# Swapping side chains on a minibinder for HPr

The target is the phosphocarrier protein HPr from Lachnospiraceae.

Target sequence: MVEGVARISNPTGLHARSASQFTHFTNKFKCKIHLVQDDVISNAKSILNVLVLGLEQGMDVTVRVDGPNEKNVLKEVINYIETLED

Starting minibinder: QLLSKEEQIKLLQRILRQLDEYMEVMEEEDIPITAGEIESFIDFLERKFGKNSRTVKEFRRFFRRNKVLTRRDLRRFKEILREGIREIRRS

All structures and outcomes here are computed, and none has been checked by experiment.

## Arg14 to Lys

Problem: With the starting design as the baseline, what does swapping Arg14 to Lys in binder helix 1 do?

Solution: The mutant ranks about the same, so the baseline stays. Arginine hydrogen-bonds to the backbone of HPr's Val52 and rests against Gly54. Lysine bonds to the Gly54 backbone instead and forms a salt bridge with Glu56, apparently an even trade.

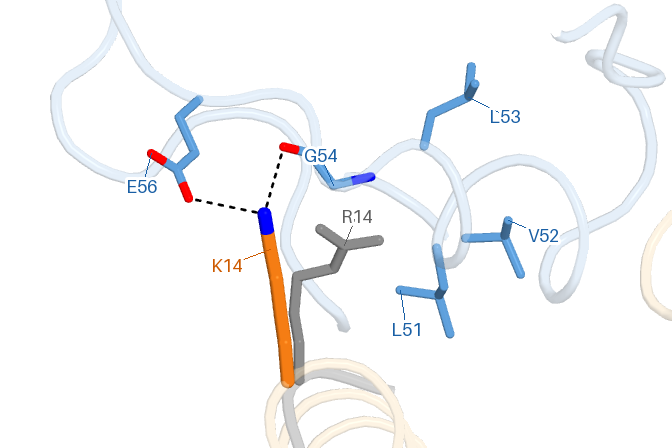
Arg14 to Lys near Val52, Gly54 and Glu56, with the old side chain gray, the new one orange and target residues blue. In every panel, a dashed line is a polar contact in that particular model; the description keeps to bonds found in a majority of the models.

## Gln18 to Lys

Problem: How does Gln18 to Lys, one turn along helix 1, fare?

Solution: It is level by the score and is not kept. Glutamine lies against HPr's His15 and Leu51, whereas lysine reaches Gly54 and hydrogen-bonds to the Leu14 backbone. Other contacts rearrange, with binder Arg17 gaining a salt bridge to target Glu56.

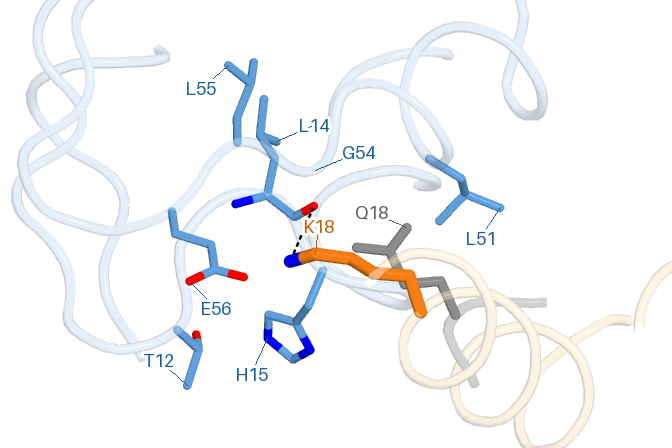
Gln18 to Lys, with target Leu14, His15, Leu51 and Gly54.

## Tyr22 to Lys, Pro32 to Lys

Problem: What if Tyr22 in helix 1 and Pro32 in the following loop both become Lys?

Solution: The mutant ranks worse and is dropped. Tyrosine covers HPr's Ser20 and Ile47, while proline only grazes Ile47. The mutant cannot be placed reliably, but losing a ring beside a hydrophobic residue is a plausible cost.

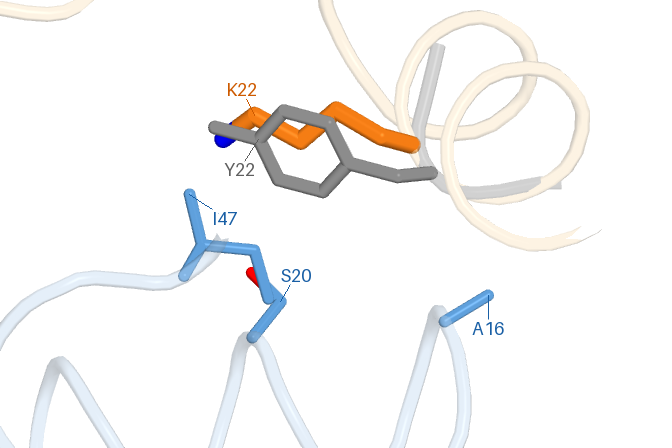
Tyr22 to Lys, overlaid on the earlier pose, with target Ser20 and Ile47.

## Glu21 to Lys, Tyr22 to Glu, Ser40 to Ala

Problem: How do Glu21 to Lys and Tyr22 to Glu in helix 1 combine with Ser40 to Ala in helix 2?

Solution: They are expected to hurt, and the baseline holds. Glu21 hydrogen-bonds to HPr's His15, and Ser40 brushes Asn49. The mutant's pose is again uncertain. Both setbacks replace Tyr22 with a charged residue, though neither isolates that swap.

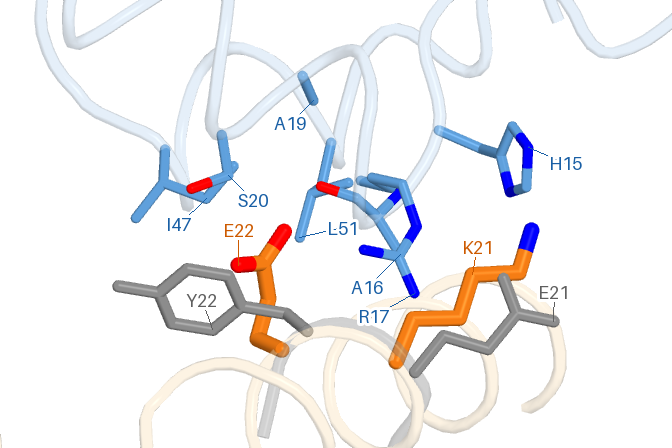
Tyr22 to Glu and Glu21 to Lys, overlaid on the earlier pose, with target His15, Ser20 and Ile47.

## Phe44 to Arg

Problem: What follows from Phe44 to Arg in helix 2?

Solution: The ranking hardly moves, and Phe44 stays. Its ring sits against HPr's Val40 and Val52. In a shifted pose, arginine packs against Val40 and Leu53 and hydrogen-bonds to Gln37 and the Leu53 backbone, which may offset the lost ring.

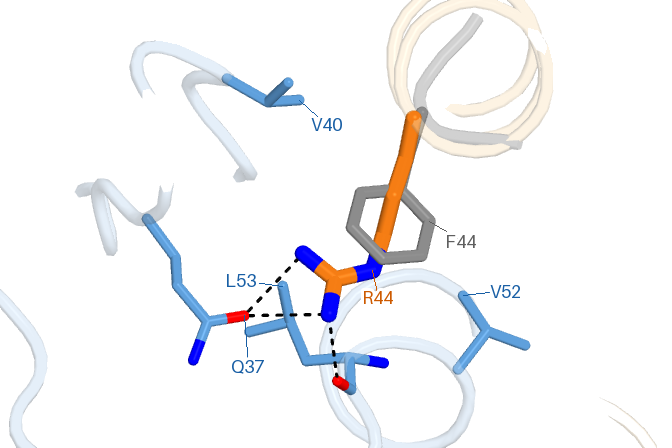
Phe44 to Arg in the new pose, with target Gln37, Val40, Val52 and Leu53.

## Arg14 to Gly, Gln18 to Asp, Pro32 to Asn

Problem: What about Arg14 to Gly and Gln18 to Asp in helix 1, plus Pro32 to Asn in the loop?

Solution: This mutant ties with the baseline and is set aside. Gly14 and Asn32 make no lasting contact with HPr, but Asp18 hydrogen-bonds to its His15 and nestles against Ala16 and Leu51. That gain may balance the loss of Arg14's backbone bond.

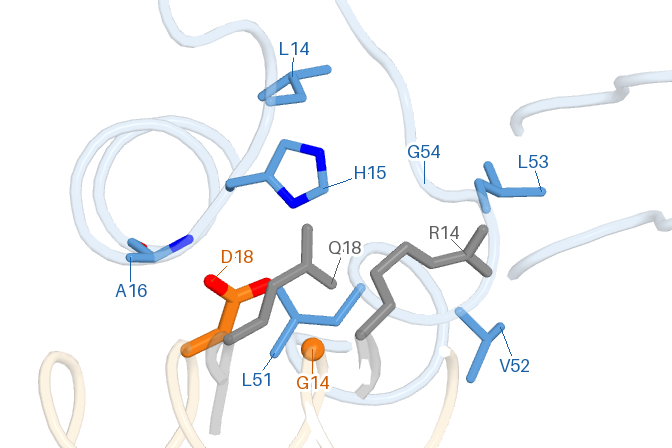
Gln18 to Asp and Arg14 to Gly, with target His15, Ala16, Leu51 and Val52.

## Gly36 to Asp

Problem: Does Gly36 to Asp in helix 2 matter?

Solution: The mutant is far superior by the score and becomes the baseline. Neither residue touches HPr steadily, so direct contacts do not explain this. Nearby, binder Glu37 gains a backbone hydrogen bond to target Asn49, while binder Ile15 and Tyr22 pick up Val52 and Leu51. Replacing a flexible glycine may steady the helix.

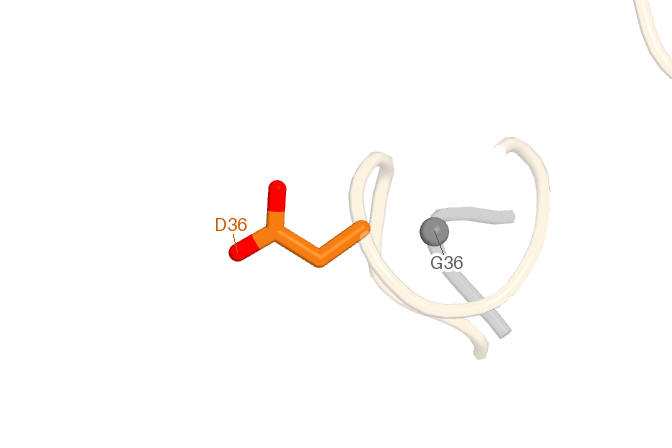
Gly36 to Asp in the new pose, with no target residue close enough to draw.

## Lys5 to Arg, Pro32 to Val, Phe44 to Leu

Problem: How does the baseline take Lys5 to Arg in helix 1, Pro32 to Val in the loop and Phe44 to Leu in helix 2?

Solution: It ranks far worse with them, so none is kept. Positions 5 and 32 have no stable target contact before or after, and Leu44 still meets HPr's Val40 and Val52. The contacts leave the drop unexplained.

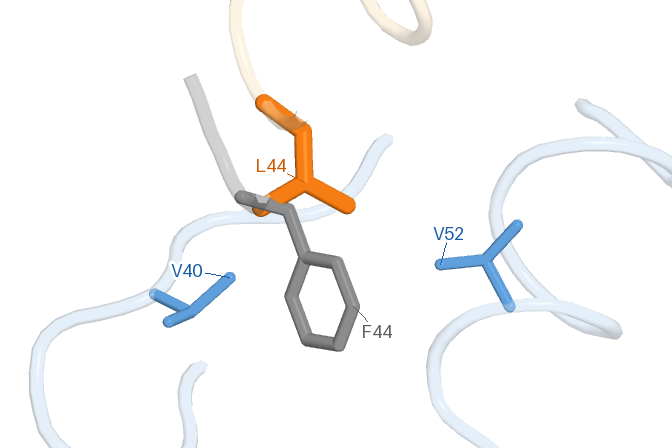
Phe44 to Leu, with target Val40 and Val52.

## Gln18 to Lys, with Asp36 present

Problem: What does Gln18 to Lys do on this baseline?

Solution: Here it is expected to hurt badly and is rejected. Glutamine lightly touches HPr's Leu14, His15, Ala16, Leu51 and Gly54, while lysine settles on Gly54 alone, without its earlier backbone bond. A swap that is neutral in one design can be costly in the next.

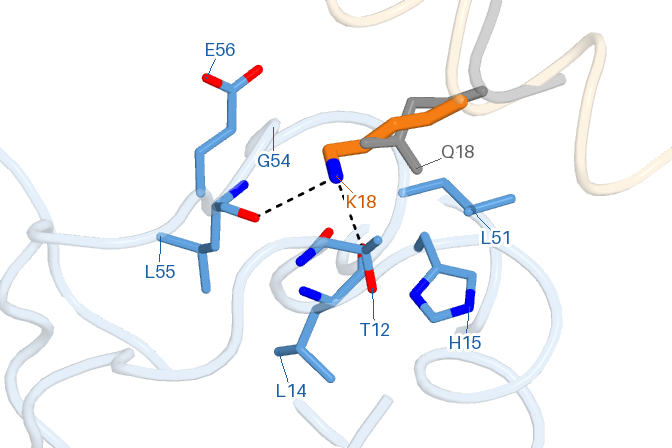
Gln18 to Lys, with target Leu14, His15, Leu51 and Gly54.

## Leu11 to Phe, Gln18 to Glu, Ser40 to Ala

Problem: What comes of Leu11 to Phe and Gln18 to Glu in helix 1, with Ser40 to Ala in helix 2?

Solution: The mutant ranks better, and all three swaps carry forward. Glu18 packs against HPr's His15 and Leu51 and hydrogen-bonds to the Ala16 backbone, where a carboxylate can accept a bond from the amide NH. Phe11 just reaches target Val52, Ala40 still skims Asn49, and binder Asp30 gains a hydrogen bond to target His24. Glu18 is a likely contributor, but the credit is shared.

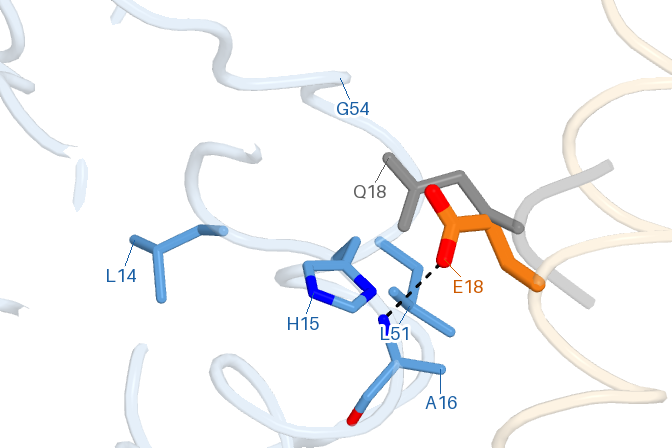
Gln18 to Glu, with target His15, Ala16 and Leu51.

## Glu18 to Lys

Problem: What happens when Glu18 to Lys reverses that charge?

Solution: The result is far inferior by the score, with no dependable pose, so Glu18 remains. Lysine cannot accept the hydrogen bond from HPr's Ala16 backbone, which suggests this spot suits an acid.

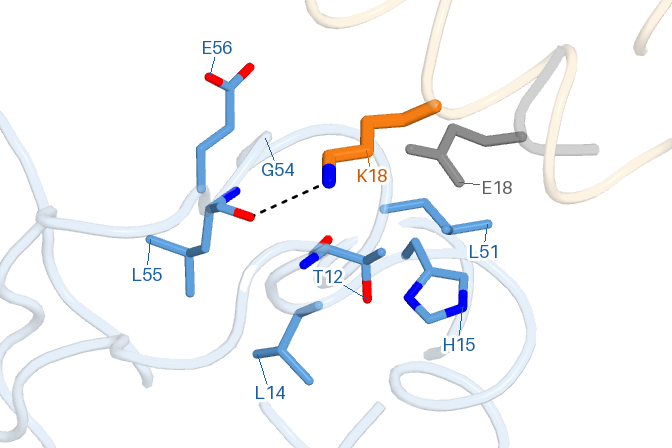
Glu18 to Lys, with target His15, Leu51 and Gly54.

## Glu37 to Leu, Lys48 to Ser, Phe77 to Thr

Problem: How do Glu37 to Leu and Lys48 to Ser in helix 2 fare alongside Phe77 to Thr in helix 4?

Solution: They are expected to hurt greatly and are discarded. In the baseline, Glu37 hydrogen-bonds to HPr's Ser46, Lys48 forms a salt bridge with Asp39, and Phe77 leans on Leu48. The mutant has no trustworthy pose, and any of these losses could matter.

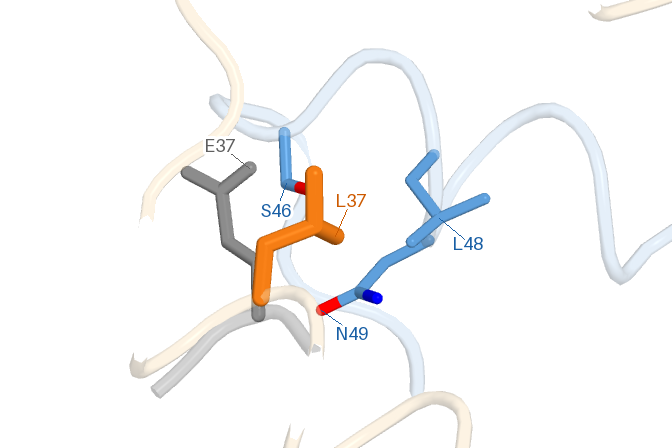
Glu37 to Leu, overlaid on the earlier pose, with target Ser46, Leu48 and Asn49.

## Ile31 to Leu, Leu74 to Met

Problem: What do Ile31 to Leu in the loop and Leu74 to Met in helix 4 bring?

Solution: The pair is superior by the score and joins the baseline. Ile31's contact with HPr's Asn27 disappears, as does binder Ile33's with target Ile47, and position 74 has no steady target contact either way. The contacts do not explain the gain; packing within the binder might.

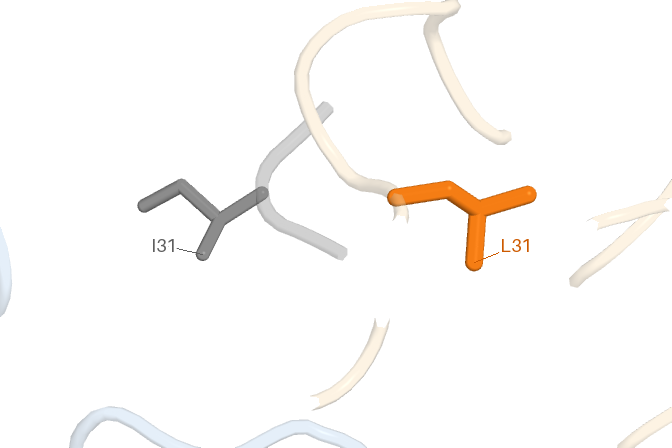
Ile31 to Leu in the new pose, with no target residue near enough to show.

## Glu37 to Met, Phe41 to Val

Problem: What is the effect of Glu37 to Met and Phe41 to Val, both in helix 2?

Solution: The mutant ranks far worse and is dropped. Met37 lies along HPr's Asn43, Lys45 and Ser46 and keeps the backbone bond to Asn49, but loses the hydrogen bond to Ser46. Phe41 spans target Leu48 and Val52, whereas the smaller valine meets Leu48 and Asn49. Either swap could be responsible.

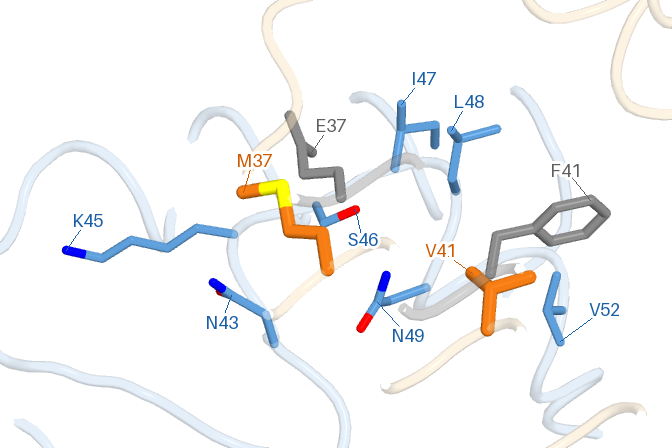
Glu37 to Met and Phe41 to Val, with target Ser46, Leu48, Asn49 and Val52.

## Arg14 to Glu, Glu21 to Leu, Phe44 to Ile

Problem: Where do Arg14 to Glu and Glu21 to Leu in helix 1, with Phe44 to Ile in helix 2, lead?

Solution: They are far inferior by the score, and the baseline stands. Glu14 loses arginine's bonds to the backbone of HPr's Leu51 and Val52, and Leu21 lets go of Ala16. Ile44 retains Val40 and Val52. Since the Gly14 mutant holds level, losing arginine may not be the whole story; an acid could be unwelcome beside backbone carbonyls.

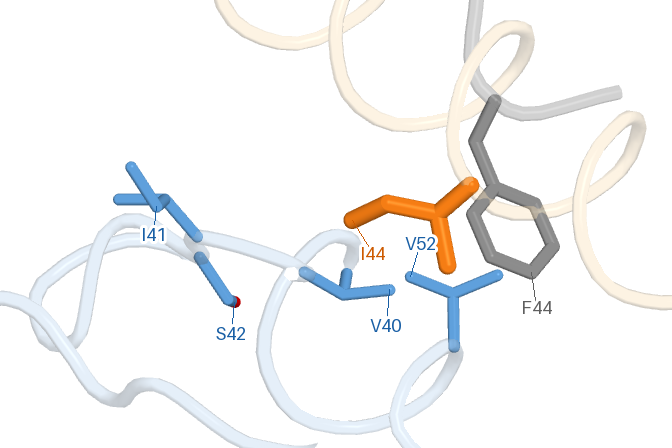
Phe44 to Ile, with target Val40 and Val52.

## Phe41 to Met

Problem: What does Phe41 to Met in helix 2 do by itself?

Solution: This swap is expected to hurt severely, so Phe41 stays. Methionine keeps HPr's Val52 but loses Leu48, which binder Phe77 also releases. The broad, rigid ring seems to bridge this hydrophobic patch better than a flexible chain.

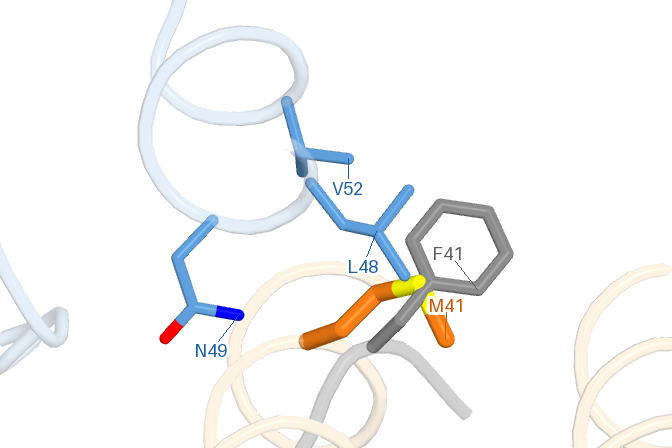
Phe41 to Met, with target Leu48, Asn49 and Val52.

## Glu18 to Ser, Leu19 to Phe

Problem: How do Glu18 to Ser and Leu19 to Phe in helix 1 play out?

Solution: The mutant ranks far worse and is not kept. Ser18 still touches HPr's Leu51 but loses glutamate's hydrogen bonds to His15 and Ala16. Phe19 packs against Leu48 and Leu51, which leucine does not do firmly, yet binder Phe77 loses Leu48. The added packing apparently cannot make up for these losses.

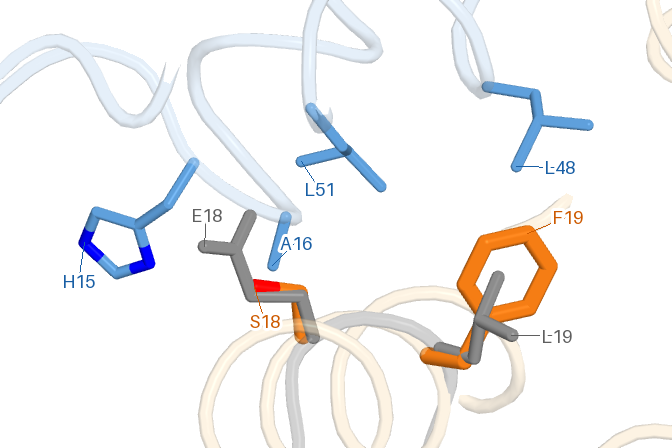
Glu18 to Ser and Leu19 to Phe, with target His15, Ala16, Leu48 and Leu51.

## The resulting design

The best design carries Leu11 to Phe, Gln18 to Glu, Ile31 to Leu, Gly36 to Asp, Ser40 to Ala and Leu74 to Met. It ranks far better than the start, and its interface is predicted with confidence.

Final sequence: QLLSKEEQIKFLQRILRELDEYMEVMEEEDLPITADEIEAFIDFLERKFGKNSRTVKEFRRFFRRNKVLTRRDMRRFKEILREGIREIRRS

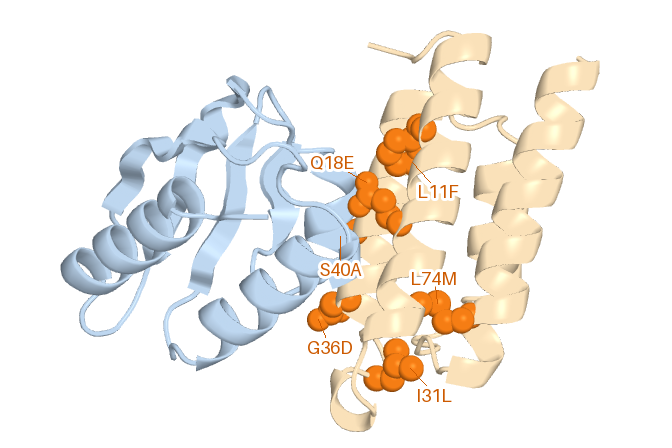
The final complex, with HPr pale blue, the binder pale orange and side chains that differ from the start as orange spheres.

## What HPr wants from a binder

The predictions favor hydrophobic cover for HPr's Ile47, Leu48, Leu51 and Val52. Binder Phe41 has the clearest support, joined by Phe11, Ile15, Tyr22, Phe44 and Phe77. Position 44 also tolerates arginine in the starting design, with a shifted pose.

They also favor glutamate at binder position 18, bonding to target His15 and the Ala16 backbone. Around the edges, binder Arg14 bonds to the target backbone, and binder Asp30, Glu37 and Lys48 pair with target His24, Ser46 and Asp39, respectively. Asp36 is strongly favored over glycine despite making no steady contact.

The clearest swaps to avoid are lysine at 18 once Asp36 is present, and methionine at 41. Charged residues at 22, hydrophobic ones at 37 and smaller aliphatic ones at 44 also look risky, though each is seen only alongside other swaps.